Minibinder variants against a bacterial integrase DNA-binding domain-containing protein

An alanine with an exposed backbone lay in a strand of the target, a bacterial integrase DNA-binding domain-containing protein, beside a hydrophobic patch running onto a neighboring helix. A 94-residue minibinder covered this site mainly with its third and fourth helices. Nothing was assayed; all structures and effects on binding were predicted by a model.

Target sequence: MSLTDIACKNAKCADGRAYQRFADSGGLYLEVTATGSKLWRWKYSVNVKEKRLAVGVYPEVTLAQARRARDDAPLVLKGCTDQN

Starting binder: SDNPTFSIAEVRRRLRRALRRNAPTFSPRMARALRRRIAWLSPDRPISASRLFFFLSIVITEEEEGEGEEAARREYEMVEALSRFVRALRRAAQ

Predicted starting complex, target first:
Amino acid sequence: MSLTDIACKNAKCADGRAYQRFADSGGLYLEVTATGSKLWRWKYSVNVKEKRLAVGVYPEVTLAQARRARDDAPLVLKGCTDQN
Amino acid sequence: SDNPTFSIAEVRRRLRRALRRNAPTFSPRMARALRRRIAWLSPDRPISASRLFFFLSIVITEEEEGEGEEAARREYEMVEALSRFVRALRRAAQ
Repeated sequence: MSLTDIACKNAKCADGRAYQRFADSGGLYLEVTATGSKLWRWKYSVNVKEKRLAVGVYPEVTLAQARRARDDAPLVLKGCTDQN
Repeated sequence: SDNPTFSIAEVRRRLRRALRRNAPTFSPRMARALRRRIAWLSPDRPISASRLFFFLSIVITEEEEGEGEEAARREYEMVEALSRFVRALRRAAQ
């Protein structure tokens, strides 16, 4: 089930964990640290190695903006020249 | 604007300052990689705040050599510093 704005606002890392991840869709998730920081991540694979690209910090980057960054991520990884 | 744009010249100047202020967080190798990647961009076309953050985040991901929780923590600290850098750029544009 994908995230909502309220779920992002209320997301917390459970006691005893270094971080906790809350999935949206398409490889996008919100990573919440034990100190309460919230980072947008996008999961992708390069040569069978799984990586987690940071696409923004919540709440400066909203859920809608994070989803747009997720949709743009494949182009940016290819070294797109359409934007600087 | 939600997504202001910045000249590459301004980004280079401010990035150099930000990396200096965050030196314990960014190794010399990582700082060079970040500056080199910005120098690679075309100086004639401005870059949006969201694209700038994303582009620099890719550098951090590609250049980070470690794995596991310790590497993830170093990466998180770098990304938080990068977020503060972009936030400062946004404030300067207002």

Each variant was built on and compared with the template, the best design so far, initially the starting binder.

The first mutation was S to A at position 57, in binder helix 3, where the serine hydrogen-bonded to the backbone of target A54. Relative to the template, it was predicted to disfavor complex formation. No reliable pose emerged, but losing the hydroxyl was a likely cause.

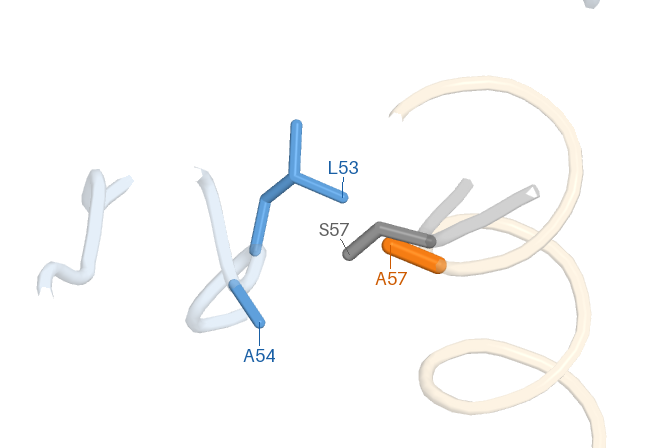
S to A at binder position 57 beside target L53 and A54, with the old side chain gray, the new one orange and target residues blue. These views use one predicted model apiece and draw its polar contacts as dashes; the description keeps to bonds found in a majority of the models.

Next came S to G at position 57, replacing the same partner of target A54. The computed verdict was detrimental. This variant could not be placed with confidence either. Glycine also lacks a hydroxyl and may have loosened the helix.

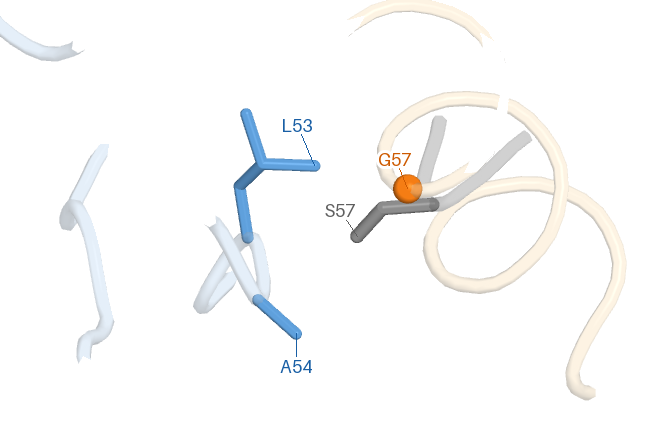
S to G at binder position 57, with target L53 and A54.

E to K at position 67 reversed the charge of a binder loop residue with no persistent target contact. The modelled interaction kept about the strength of the template, which was retained. The lysine found no steady partner, probably explaining the indifference, although binder Y76 lost contact with target T33.

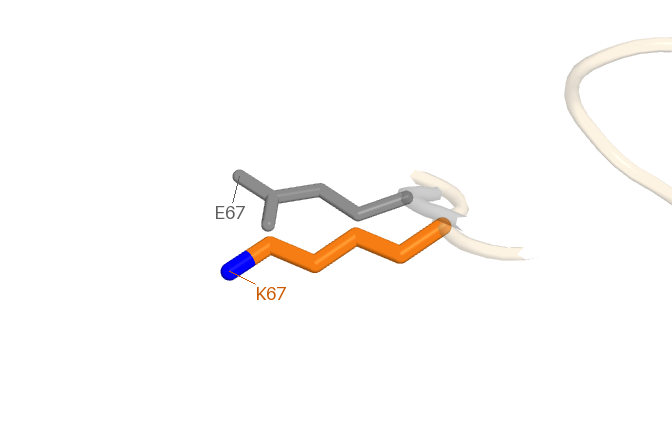
E to K at binder position 67, with the old binder laid onto the new pose and no target residue near enough to draw.

F to Q at position 53 replaced a binder ring resting on target V55 and G56. Were the binder to take on this mutation, the expected result would be weaker binding. The pose was uncertain; a polar amide presumably covered this nonpolar stretch of strand poorly.

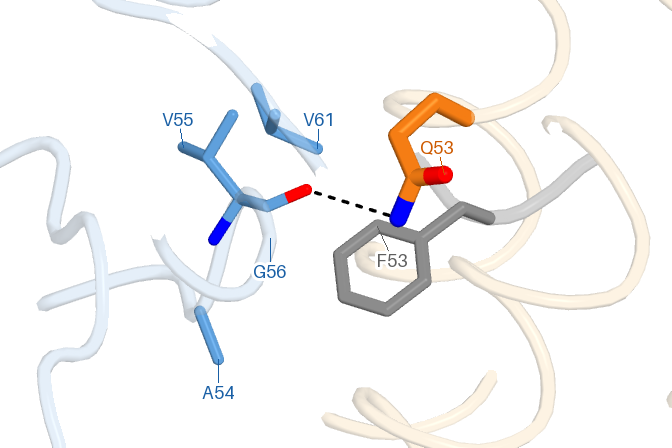
F to Q at binder position 53, with target A54, V55, G56 and V61.

R to S at position 51 shortened a binder side chain that lay against target V76. Introducing it decreased the predicted affinity. No dependable pose was obtained, but serine was probably too short to reach the valine as arginine had.

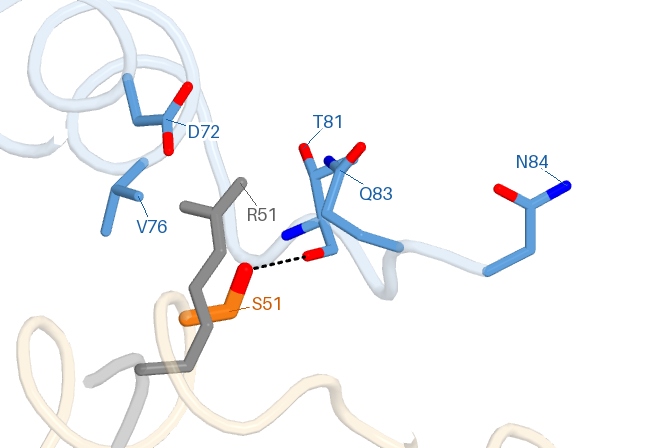
R to S at binder position 51, with target D72, V76, T81, Q83 and N84.

I to T at position 58 altered the binder's contact with target L53 and L77. In the model, it appeared to leave the binder worse at binding. The complex did not settle into a clear arrangement. A smaller, polar residue plausibly fitted poorly against these leucines.

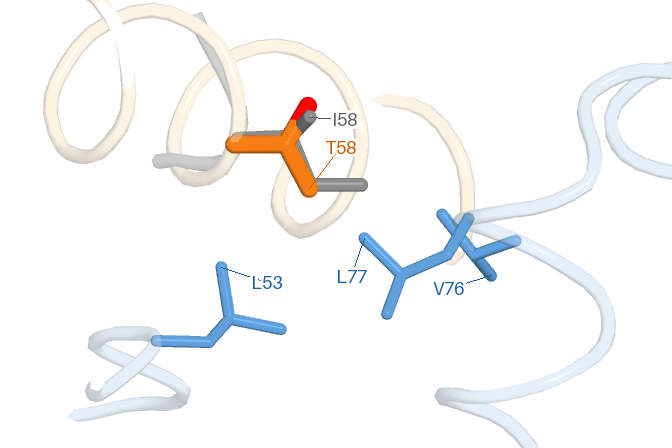
I to T at binder position 58, with target L53, V76 and L77.

T to V at position 61 exchanged a hydroxyl for a methyl where the binder met target K51. Relative to the template, it was predicted to disfavor complex formation strongly. No trustworthy pose remained. The similar shapes suggested that polarity mattered, though the contacts did not explain so large a loss.

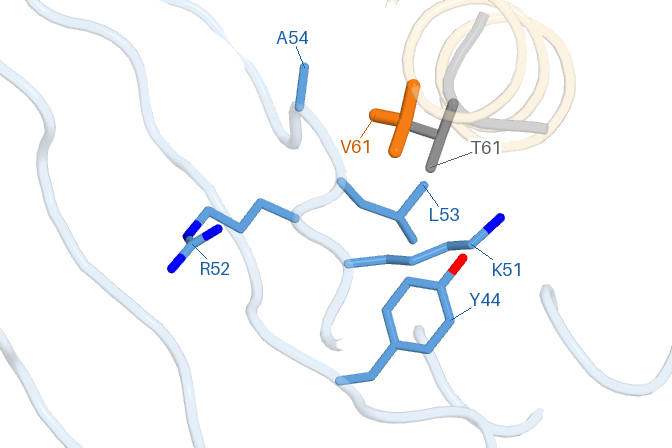
T to V at binder position 61, with target Y44, K51, R52, L53 and A54.

F to L at position 55 replaced a binder ring that only grazed target V76. The computed verdict was highly beneficial, and this variant became the template. The leucine packed against target C80 and the pose shifted. Binder E62 gained a salt bridge to target K51, and binder R51 and E69 reached target G79 and A34, respectively, while some contacts lapsed, including binder I58 with target L77. The smaller side chain may have let the helix seat better.

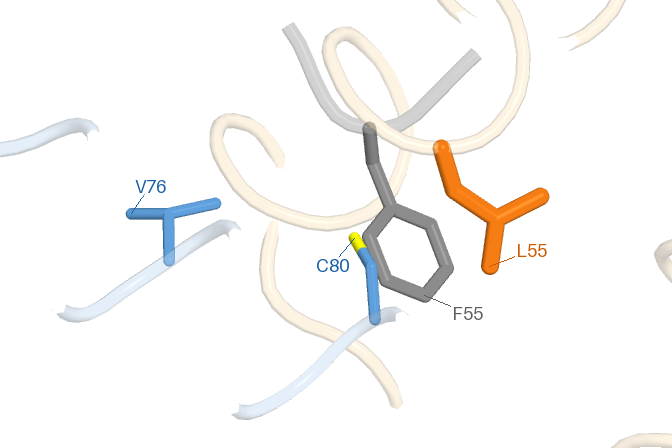
F to L at binder position 55, with target V76 and C80.

S to A at position 57 was repeated on the new template, where the serine still bonded to the backbone of target A54. The modelled interaction lost much of its strength. Alanine merely brushed target L53 and A54, and binder S83 lost its hydrogen bond to target E60. The missing hydroxyl at position 57 again seemed responsible.

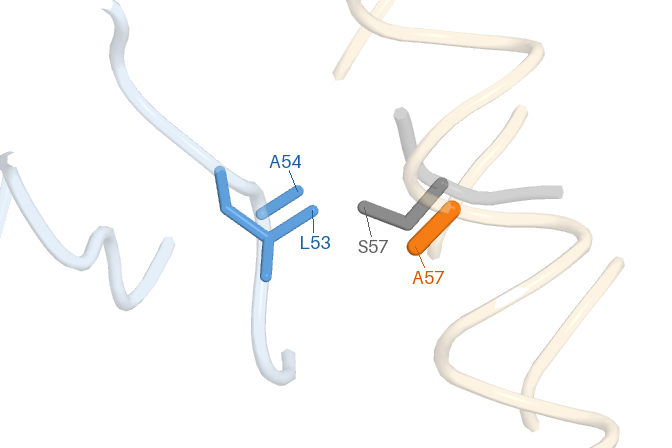
S to A at binder position 57, beside target L53 and A54.

F to L at position 53 changed the binder residue lying on target V55. The expected result was essentially no change in binding, so the template stood. Leucine touched target V61 instead. Binder N3 and S50 gained contact with target R68, while binder R51 and L55 lost packing. These changes may have offset each other, with leucine preserving the nonpolar character that glutamine lacked.

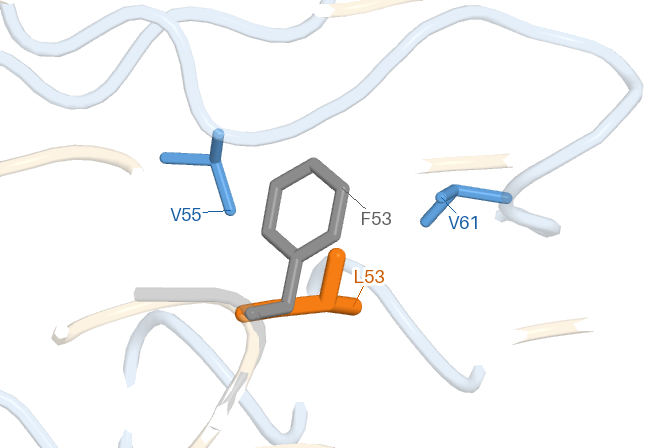
F to L at binder position 53, with target V55 and V61 and the old binder laid onto the new pose.

I to F at position 58 enlarged a binder side chain touching target L53. Introducing it sharply decreased the predicted affinity. The ring reached target L53 and L77, but binder R51, E69 and Y76 lost their respective contacts with target V76, A34 and K38. Its bulk may have disturbed the wider fit.

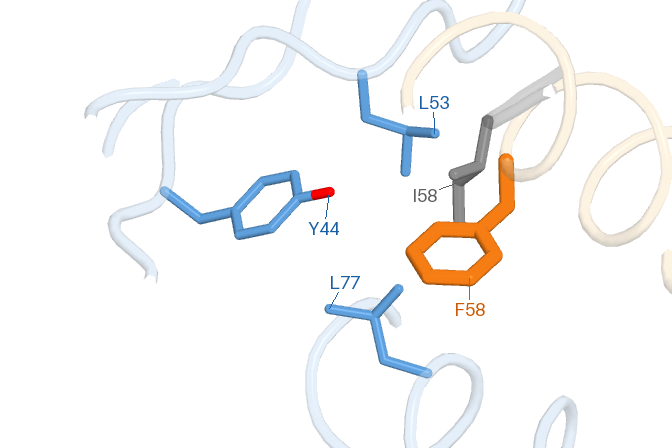
I to F at binder position 58, with target Y44, L53 and L77.

F to W at position 54 enlarged the binder ring nestled among target L53, A69, A73 and V76. In the model, the binder appeared far worse at binding. Tryptophan kept those neighbors and added target V55, but binder R51 left target V76 and G79, and binder E62 lost its salt bridge. The indole was probably too large for the patch.

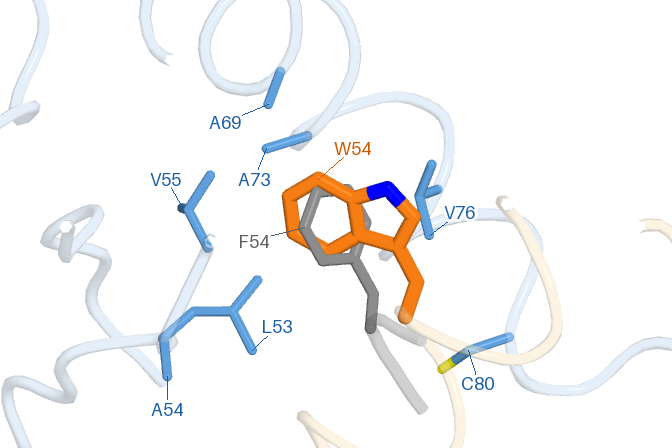
F to W at binder position 54, with target residues including L53, V55, A69, A73 and V76.

S to K at position 83, in binder helix 4, replaced a hydrogen-bond partner of target E60. Relative to the template, it was predicted to disfavor complex formation heavily. The binder could not be positioned reliably. Despite its complementary charge, lysine may have been too long for this spot.

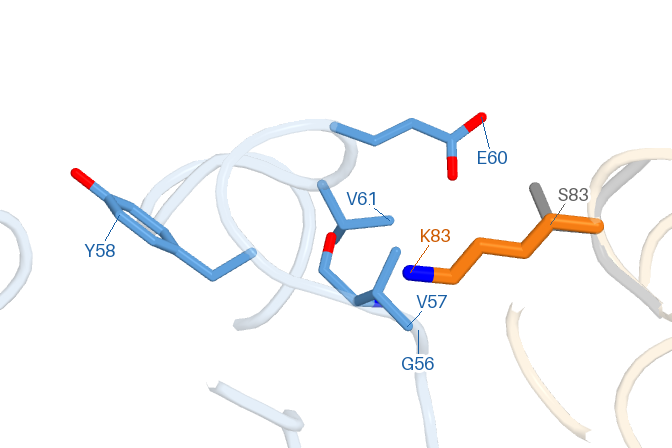
S to K at binder position 83, laid onto the earlier design's pose, with target G56, V57, Y58, E60 and V61.

F to I at position 54 put a branched aliphatic residue where the binder ring met target L53, A69, A73 and V76. The computed verdict was beneficial, and the variant became the template. Isoleucine kept target A69, A73 and V76 as the pose shifted. Binder D2 and R51 formed salt bridges with target R68 and D72, respectively, although binder E62 lost its own. Given the tryptophan result, less bulk seemed to allow a better approach to the target helix.

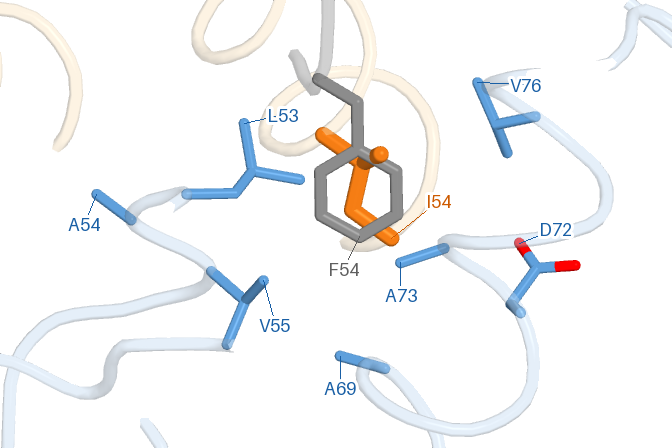
F to I at binder position 54, with target residues including L53, A69, D72, A73 and V76.

T to A at position 61 trimmed a binder residue now only skimming target Y44, K51, R52 and L53. The modelled interaction lost strength against the template. Alanine made no lasting contact, though binder D2 and S57 gained packing elsewhere. Like valine, it lacked the hydroxyl, a possible shared cause, although no hydrogen bond from the threonine was evident.

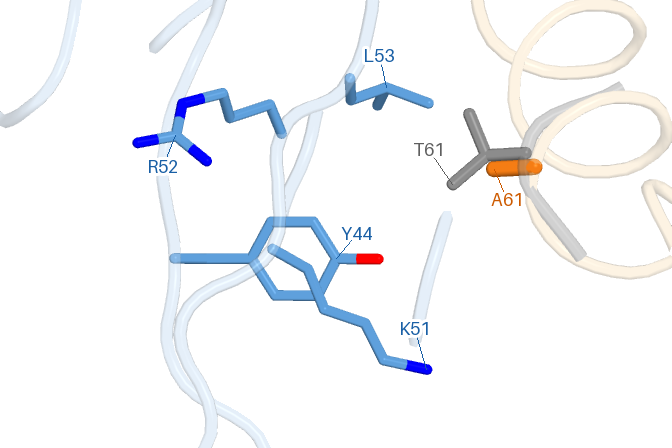
T to A at binder position 61, with target Y44, K51, R52 and L53.

L to P at position 55 replaced the binder leucine, which now rested on target V76. Were the binder to adopt it, the expected result would be a large loss of binding. Proline still touched the valine, but binder D2 and R51 lost their salt bridges. Lacking a backbone amide hydrogen, proline probably distorted helix 3.

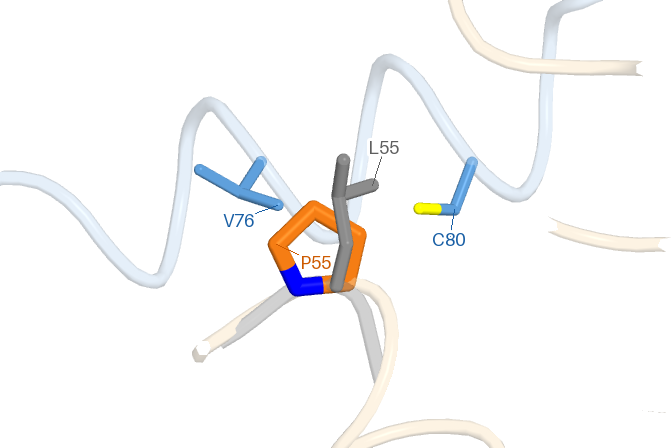
L to P at binder position 55, with target V76 and C80.

The best design carried F to L at position 55 and F to I at position 54. It ranked far above the start, with a confidently predicted interface.

Final binder: SDNPTFSIAEVRRRLRRALRRNAPTFSPRMARALRRRIAWLSPDRPISASRLFILLSIVITEEEEGEGEEAARREYEMVEALSRFVRALRRAAQ

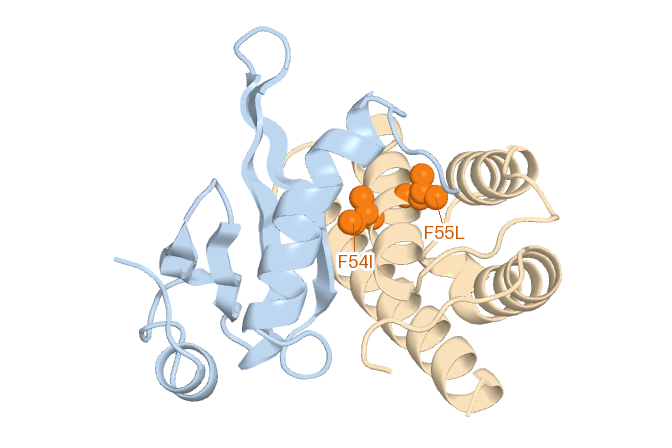
The whole final complex, with the target pale blue, the binder pale orange and side chains that differ from the start as orange spheres.

The predictions favored medium-sized aliphatic side chains on binder helix 3: I54 against target A69, A73 and V76, L55 against target V76, and I58 among target L53, V76 and L77. Along the target strand, they favored a nonpolar residue at binder position 53, either phenylalanine or leucine, a serine at 57 to bond with the backbone of target A54, and a threonine at 61.

Polar contacts surrounded this core. Binder position 51 suited a long arginine reaching target D72 and V76, and position 83 a small serine bonding to target E60. Other contacts were present but never probed by mutation: binder D2, E75, R87 and R90 made salt bridges, binder Y76 and V79 covered target L39, and a binder loop held target N84. The predictions argued against aromatic bulk at binder positions 54, 55 and 58, polar replacements at 53 and 58, loss of the hydroxyl at 57 or 61, serine at 51, lysine at 83, and proline at 55.